# Antibody variants against toxin RelE

The target is toxin RelE: MEIKPYSIDFLEDVVEKDLAALPVTIESRIGKAIQARLRINPDKLGKPLSYKLKGYFSLRVGDYRIIYRIEIPEHKVLITAVGHRKEIYKRCKIVQF

The starting antibody Fv, with its heavy (H:) and light (L:) chains each numbered sequentially, is: VH: QVQLVQSGAEVKKPGASVKVSCKASGYTFTDHKMNWMRQAPGQGLEWMGWINPKDGKTTYADKFQGRVTFTLDTSISTAYMELSRLRSDDTAVYYCARTAQFPGTSFDYWGQGTLVTVSS VL: DVVMTQSPLSLPVTLGQPASISCRSSQSSKNWFKNMLLHWYLQKPGQSPQLLIYLVWNQYSGVPDRFSGSGSGTDFTLKISRVEAEDVGVYYCMQSTKNSATFGQGTKLEIK

Here is the predicted structure of the unmutated complex.
Amino acid sequence: MEIKPYSIDFLEDVVEKDLAALPVTIESRIGKAIQARLRINPDKLGKPLSYKLKGYFSLRVGDYRIIYRIEIPEHKVLITAVGHRKEIYKRCKIVQF
Amino acid sequence: QVQLVQSGAEVKKPGASVKVSCKASGYTFTDHKMNWMRQAPGQGLEWMGWINPKDGKTTYADKFQGRVTFTLDTSISTAYMELSRLRSDDTAVYYCARTAQFPGTSFDYWGQGTLVTVSS
Amino acid sequence: DVVMTQSPLSLPVTLGQPASISCRSSQSSKNWFKNMLLHWYLQKPGQSPQLLIYLVWNQYSGVPDRFSGSGSGTDFTLKISRVEAEDVGVYYCMQSTKNSATFGQGTKLEIK
């Protein structure tokens, strides 16, 4: 059975700040995880978040987290933050769409 | 609806300059970089550079450095490309295109093109 | 300098058959994301280019599902599962950075 892969978009700050700040090997692991896991089953492979991050998901990659939304009408995953687990939830950026 | 409308065709002699305009509508002009490309007859696309309407910063492709200037009039949401010291091999269709906001490197809307012919 | 090499440069295809276009970058980055800044455009006869695929595999809004992209590192592919008459034109890949963009030479797709 073929499932249509999700489009993957990124907020500008994720590209210019979050990913740019990662060590190269971690950035590679994050990228592979996005490609392998978030394109197919983003709602099942990520952990839904609650409280002030309700509507967002978190995917674990070692000590790092990928925070994202799933835009169902557009069949799209929007990556809203990437960072270390100890930092990411304190600084999560909510972008209104 | 996003739209980029360019100025009309130009015929120029070698050594002259040309200034092509690109008027944007349907979006916040300062949120998207404006790119310029050209395409010689029967040839492929060539990137010339960009200008960022937010701060006026420019980047020019090496081939055009020193001959091309990008400017803006933000009051009318218009970008300009001026190419100086024209040669016959500058004959091409010139395009403007805005950079998409996500992820900030693709060109999602293009102008209709402006034919610039350089002949003696 | 980055050079983007497309193959083939001329692609005659029978209506309803699949088509595949290859694009290769002369350089790679250690950063995964920088290598994935690869986009595909179609320029139909007499028209401006239009965005088809961005970030290797994302279909732009309104682009039919028969268009798909794939690849990683320096090797990228655009596929059309069933070519239609409206798909005729020149296909360009483009790899970009924050401060530069480079197009491939173009692949002319035509119905034989």
């Amino acid at each position: 059975m073929e499932i249509k892969p999700y489009s993957i978009d990124f907020l500008e700050d994720v590209v210019e700040k979050d990913l740019a700040a990662l060590p190269v090997t971690i950035e590679s692991r994050i990228g592979k995880a996005i490609q392998a896991r978030l394109r197919i089953n983003p709602d099942k492979l990520g952990k839904p978040l609650s409280y002030k991050l309700k509507g967002y998901f978190s995917l674990r990659v070692g000590d790092y987290r990928i925070i994202y939304r799933i835009e169902i009408p557009e069949h799209k995953v929007l990556i809203t933050a990437v960072g270390h687990r100890k930092e990411i939830y304190k600084r999560c950026k909510i972008v209104q769409f | 609806q996003v739209q980029l409308v360019q100025s009309g065709a130009e015929v120029k002699k070698p050594g002259a300059s040309v200034k092509v305009s690109c008027k944007a509508s349907g979006y916040t002009f300062t949120d998207h970089k404006m790119n310029w490309m050209r395409q010689a007859p029967g040839q492929g696309l060539e990137w010339m550079g960009w200008i960022n309407p937010k701060d006026g910063k420019t980047t020019y492709a090496d081939k055009f450095q020193g001959r091309v200037t990008f400017t803006l009039d933000t009051s009318i949401s218009t970008a300009y490309m001026e190419l100086s010291r024209l040669r016959s091999d500058d004959t091409a269709v010139y395009y403007c295109a805005r950079t998409a906001q996500f992820p900030g490197t693709s060109f999602d809307y293009w102008g209709q093109g402006t034919l610039v012919t350089v002949s003696s | 300098d980055v050079v983007m090499t497309q193959s083939p440069l001329s692609l005659p295809v029978t209506l309803g058959q699949p088509a595949s276009i290859s694009c290769r970058s002369s350089q790679s980055s250690k950063n995964w994301f920088k290598n994935m800044l690869l986009h595909w455009y179609l320029q139909k006869p007499g028209q401006s280019p239009q965005l088809l695929i961005y970030l290797v595999w994302n279909q732009y809004s309104g682009v039919p599902d028969r268009f798909s992209g794939s690849g990683s590192g320096t090797d990228f592919t655009l596929k059309i599962s069933r070519v239609e008459a409206e798909d005729v034109g020149v296909y360009y890949c483009m790899q970009s950075t924050k401060n530069s963009a480079t197009f491939g030479q173009g692949t002319k797709l035509e119905i034989k």

All structures and binding effects described here are computed predictions, not measurements.

## Round 1: L:W32H

With L:W32H in CDR-L1, the antibody is expected to be a much weaker binder than the starting design, which remains the current lead. The tryptophan rests against F10 and G31 of the target (whose residues carry no prefix), and its backbone hydrogen-bonds to E27. The histidine variant has no reliable modelled pose, so its contacts are unknown. The indole spans a strand and a helix of RelE, and a smaller, more polar ring probably cannot cover the same surface.

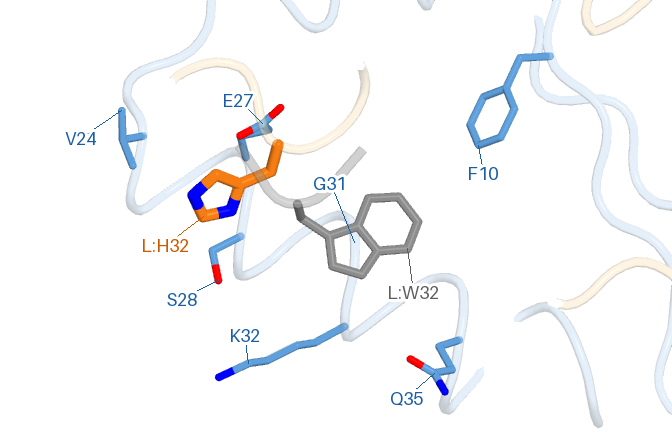
L:W32H, with the old side chain in gray, the new one in orange, and target residues including F10, E27 and G31 in blue. Dashes in these pictures mark polar contacts in a single prediction; the text follows the consensus of the predictions, so the two can differ.

## Round 2: H:F102R and L:N58L

Pairing H:F102R in CDR-H3 with L:N58L in CDR-L2 is expected to give a far weaker binder, and neither mutation is kept. In the current lead, H:F102 lies against D9 and L11, while L:N58 touches S7 and I8 and hydrogen-bonds to the I8 backbone. Both mutations therefore alter contacts along the same target strand. The variant cannot be placed with confidence, and this round alone cannot apportion the blame.

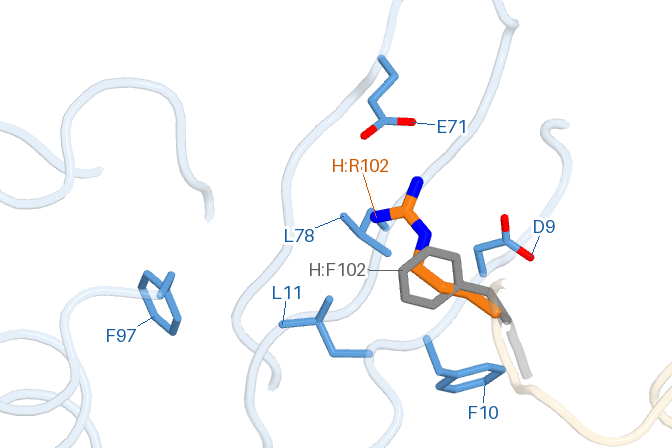
H:F102R with target residues including D9, F10, L11 and L78.

## Round 3: L:W32L

The L:W32L variant is expected to be a much weaker binder and is dropped. No dependable complex emerges to show what becomes of the tryptophan's contacts with F10, G31 and E27. Since leucine fails as histidine does, hydrophobicity alone seems insufficient. A glycine such as G31 leaves a shallow patch on a helix, which plausibly suits a broad, flat ring.

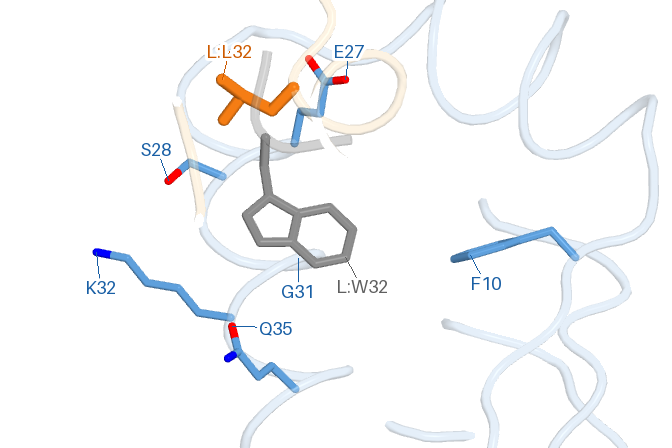
L:W32L with target residues including F10, E27, G31 and Q35.

## Round 4: L:N58R

After L:N58R, the expectation is a far weaker binder, so the current lead stands. Asparagine fits against S7 and I8 and reaches the strand's backbone with a short amide. The arginine variant has no trustworthy pose, but a long, charged side chain may be hard to accommodate so close to the target's main chain.

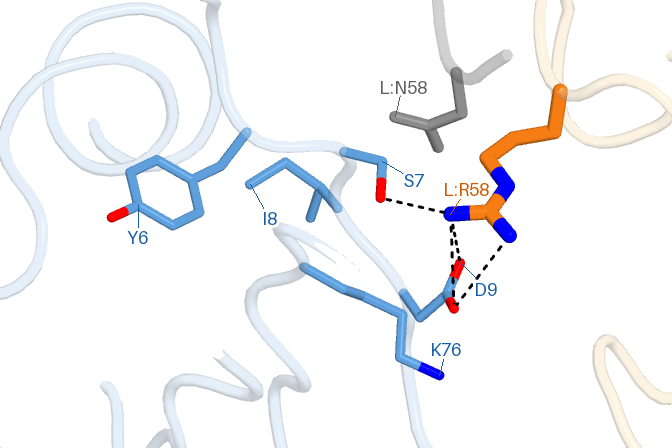
L:N58R with target residues Y6, S7, I8, D9 and K76.

## Round 5: L:N58S

L:N58S is expected to leave binding about the same, and the current lead keeps its asparagine. Serine gives up the packing against I8 but retains the S7 contact and the hydrogen bond to the I8 backbone. Elsewhere, L:W32 settles against E27, and backbone hydrogen bonds form from L:W57 to R39 and from L:Q59 to S7. A compact hydrogen-bonding side chain appears to be what this position needs.

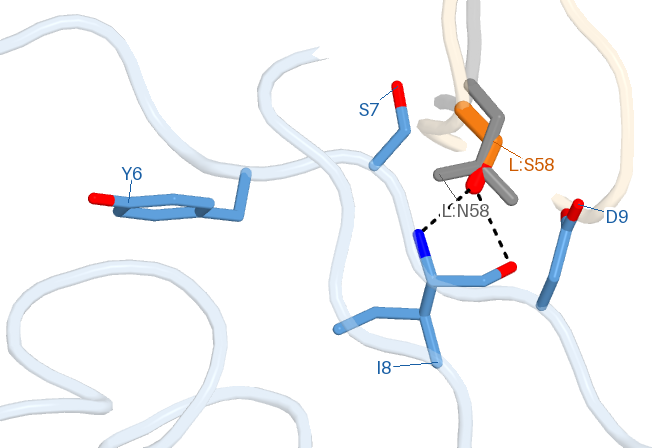
L:N58S with target residues Y6, S7, I8 and D9.

## Round 6: L:N58L

On its own, L:N58L is expected to make a much weaker binder, and it is discarded. The model finds no convincing placement for this variant. Leucine is close to asparagine in size, but its side chain cannot hydrogen-bond to the I8 backbone, which supports the idea that polarity matters here. This mutation could account for all of the loss in round 2, leaving the effect of H:F102R unresolved.

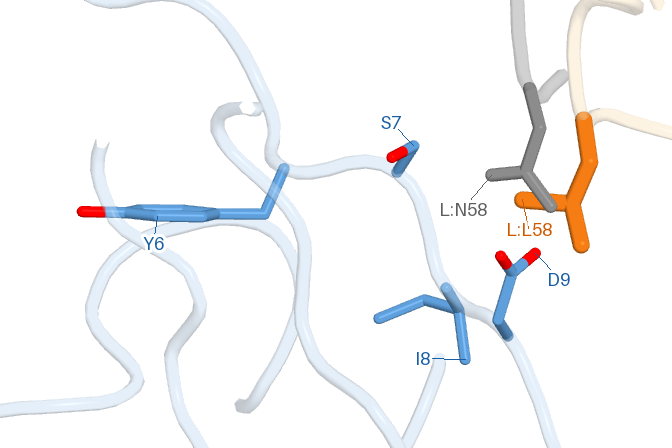
L:N58L with target residues Y6, S7, I8 and D9.

## Round 7: L:N31R

With L:N31R in CDR-L1, the design is expected to be a stronger binder and becomes the current lead. Asparagine only grazes E27. Arginine forms a salt bridge with it, lies along V24 and E27, and hydrogen-bonds to the backbone of L19 and L22. Neighbouring L:W32 also gains packing against E27. The likely benefit is that the guanidinium can reach backbone carbonyls near the end of one helix while pairing with an acid on the next.

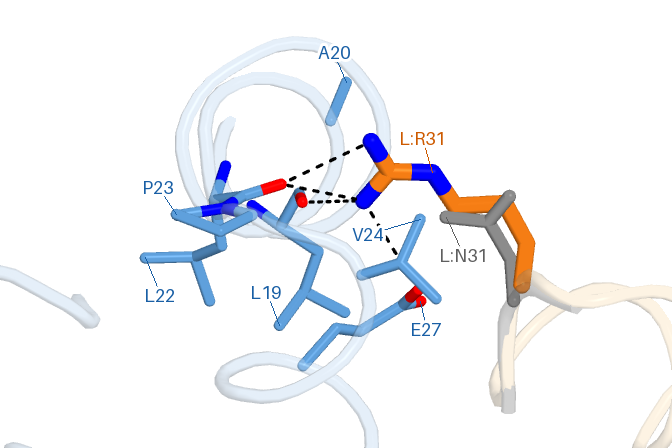
L:N31R with target residues including L19, L22, V24 and E27.

## Round 8: H:T105Y and L:W57Q

Together, H:T105Y in CDR-H3 and L:W57Q in CDR-L2 are expected to yield a stronger binder, and both pass into the current lead. The threonine has no consistent target contact, whereas the longer tyrosine hydrogen-bonds to E16. On the light chain, tryptophan touches I8, Q35 and R39, and glutamine keeps only R39.

Other contacts appear as well: H:F102 against D9, L:W32 against Q35, and a hydrogen bond from L:R31 to the A20 backbone. The tyrosine's reach may help, or the slimmer glutamine may let nearby loops settle, but neither mutation is tested separately.

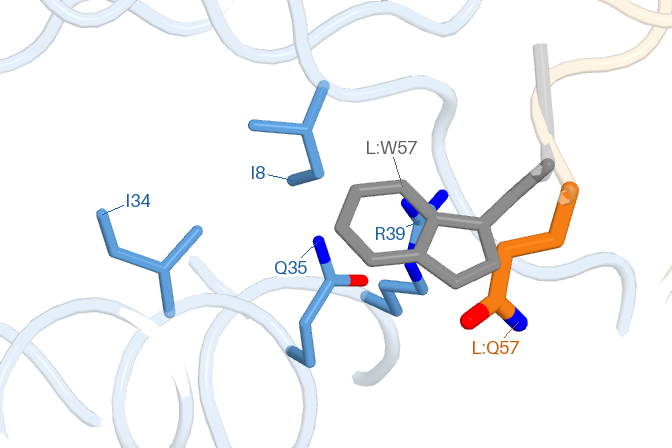
L:W57Q with target residues I8, I34, Q35 and R39.

## Round 9: H:F102N

The H:F102N variant is expected to be about as strong a binder as the current lead and is not adopted. Phenylalanine here rests on D9 and L78, while asparagine makes no lasting contact with the target. Losing the ring at so little predicted cost suggests that its packing contributes little in this design.

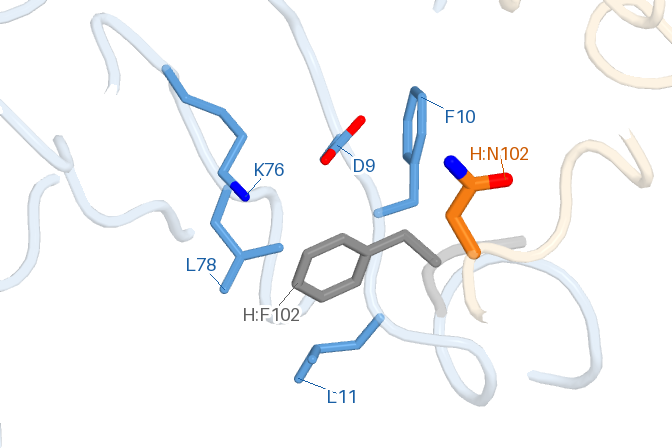
H:F102N with target residues including D9, L11 and L78.

## Round 10: L:L55I

L:L55I in CDR-L2 is expected to produce a weaker binder, so leucine stays. Leucine sits against F10, but isoleucine loses that contact and merely brushes I8 and D9. Added packing of L:R31 against A20 does not make up the difference. The two side chains are isomers, so shape is the probable cause: branching nearer the backbone leaves less bulk at the tip to meet the F10 ring.

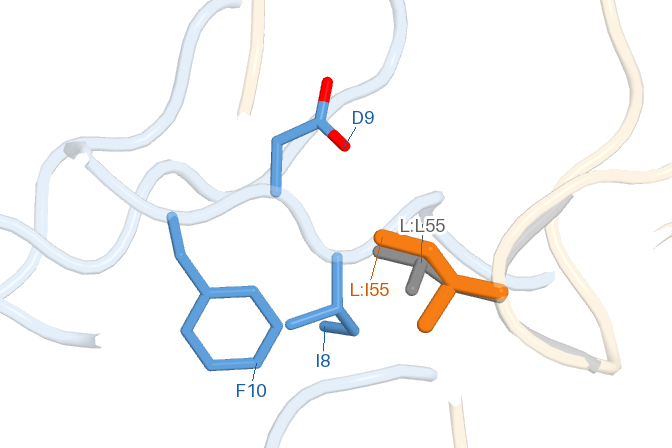
L:L55I with target residues I8, D9 and F10.

## Round 11: H:F102V

For H:F102V, the expectation is an essentially unchanged binder, and the current lead is retained. The phenylalanine's packing against D9 and L78 shrinks to a faint touch on D9. A small hydrophobic residue thus does about as well as a small polar one, again implying that the interface depends little on this side chain.

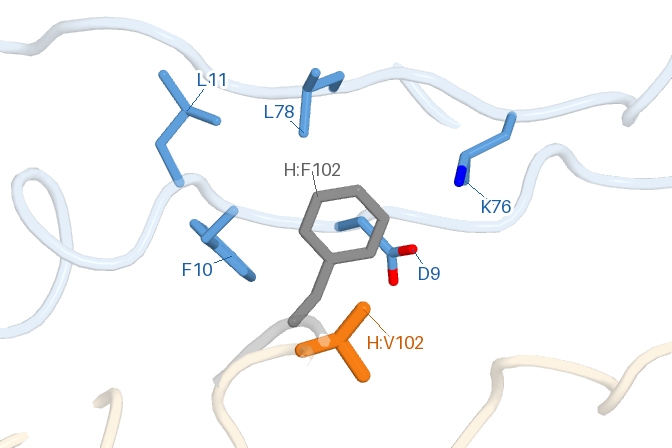
H:F102V with target residues including D9, L11 and L78.

## Round 12: L:F33M

With L:F33M in CDR-L1, the antibody is expected to be a comparable binder, and the mutation is not carried forward. Methionine reproduces the phenylalanine's packing against F10, V15 and L19, along with the backbone hydrogen bond to E27. Extra packing of H:F102 on L11, L:R31 on A20 and L:K98 on E16 brings no clear gain. This hydrophobic patch seems to accept a flexible nonpolar chain as readily as a ring.

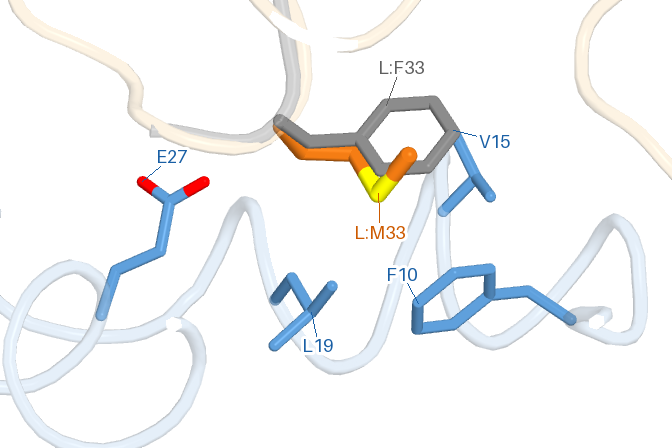
L:F33M with target residues F10, V15, L19 and E27.

## Round 13: L:M36Y

L:M36Y, also in CDR-L1, is expected to give a far weaker binder and is rejected. Methionine makes only glancing contact with Q35, and the tyrosine variant has no reliable pose, so the contacts do not explain the loss. One possibility is that the rigid ring crowds the interface or displaces the loop carrying L:R31, L:W32 and L:F33.

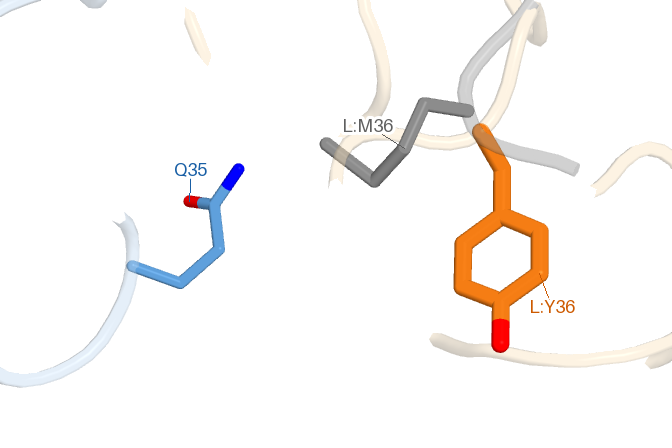
L:M36Y with target residue Q35, the variant laid onto the earlier design's pose.

## Round 14: L:R31H and L:Y54Q

Combining L:R31H with the framework mutation L:Y54Q is expected to make a much weaker binder, leaving the current lead in place. Histidine still touches E27 and hydrogen-bonds to it, but the salt bridge and the bonds to the backbone of L19, A20 and L22 are gone. L:Y54 lies against D9 and hydrogen-bonds to it, whereas glutamine finds no stable partner.

New packing of H:F102 on L11 and L:F33 on E27 does not compensate. Both replacements probably lack the reach of the originals, though their shares of the loss cannot be separated.

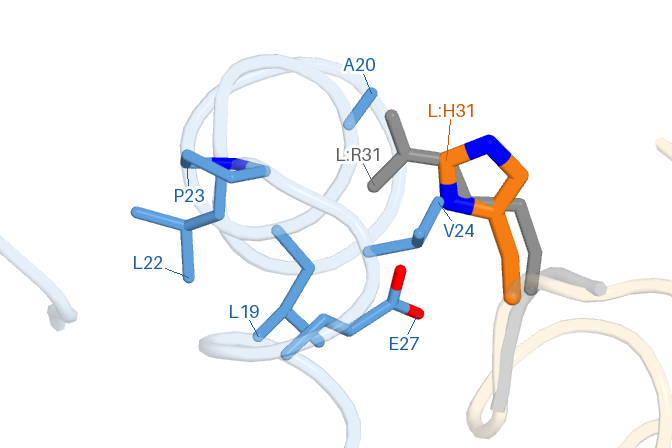
L:R31H with target residues including L19, A20, L22 and E27.

## Round 15: H:P103K

The CDR-H3 mutation H:P103K is expected to yield a stronger binder, which becomes the current lead. Proline nestles against F10, L11, E12 and V15. Lysine trades that packing for a salt bridge with D9, at the price of approaching the positively charged K76.

Next door, H:F102 leaves D9, gains packing against F10 and L11, and forms a main-chain hydrogen bond with the F10 backbone, while L:N58 loses its packing on I8. The gain may come from the new charge pair, from a loop freed of proline's constraint, or from both.

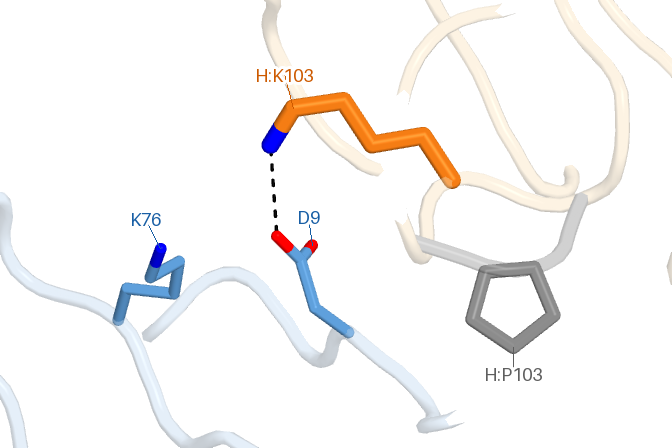
H:P103K with target residues D9 and K76, the old binder laid onto the new pose.

## The final design

The best design overall carries L:N31R, H:T105Y, L:W57Q and H:P103K. It is expected to be a much stronger binder than the starting antibody, and its interface is predicted with confidence.

Its sequence is: VH: QVQLVQSGAEVKKPGASVKVSCKASGYTFTDHKMNWMRQAPGQGLEWMGWINPKDGKTTYADKFQGRVTFTLDTSISTAYMELSRLRSDDTAVYYCARTAQFKGYSFDYWGQGTLVTVSS VL: DVVMTQSPLSLPVTLGQPASISCRSSQSSKRWFKNMLLHWYLQKPGQSPQLLIYLVQNQYSGVPDRFSGSGSGTDFTLKISRVEAEDVGVYYCMQSTKNSATFGQGTKLEIK

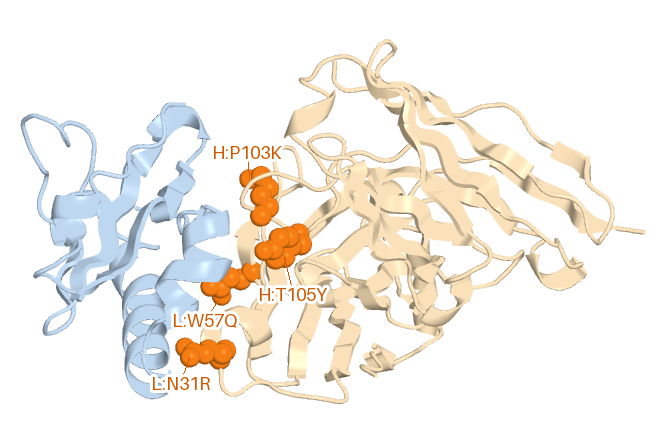
The whole final complex, with the target in pale blue, the binder in pale orange and the side chains that differ from the start as orange spheres.

## What RelE wants from a binder

The predictions favor a CDR-L1 that grips the target's helices and the region around F10. That means arginine at L:31 for E27 and the backbone of L19, A20 and L22, tryptophan at L:32 across F10 and G31, and a sizeable nonpolar residue, phenylalanine or methionine, at L:33 against V15 and L19.

Along the target strand, they favor leucine at L:55 against F10 and a short polar residue, asparagine or serine, at L:58 for the I8 backbone. Lysine is preferred to proline at H:103, where it joins L:Y54 in engaging D9, and L:D65 pairs with K4 in the adjoining loop. Tyrosine at H:105, which reaches E12 and E16, and glutamine at L:57, which meets Q35 and R39, are supported only as a pair. H:102 tolerates smaller residues beside H:P103, but this is untested beside H:K103, where the phenylalanine packs more extensively.

The predictions argue against histidine or leucine at L:32, leucine or arginine at L:58, isoleucine at L:55, tyrosine at L:36, and giving up L:R31 and L:Y54 together.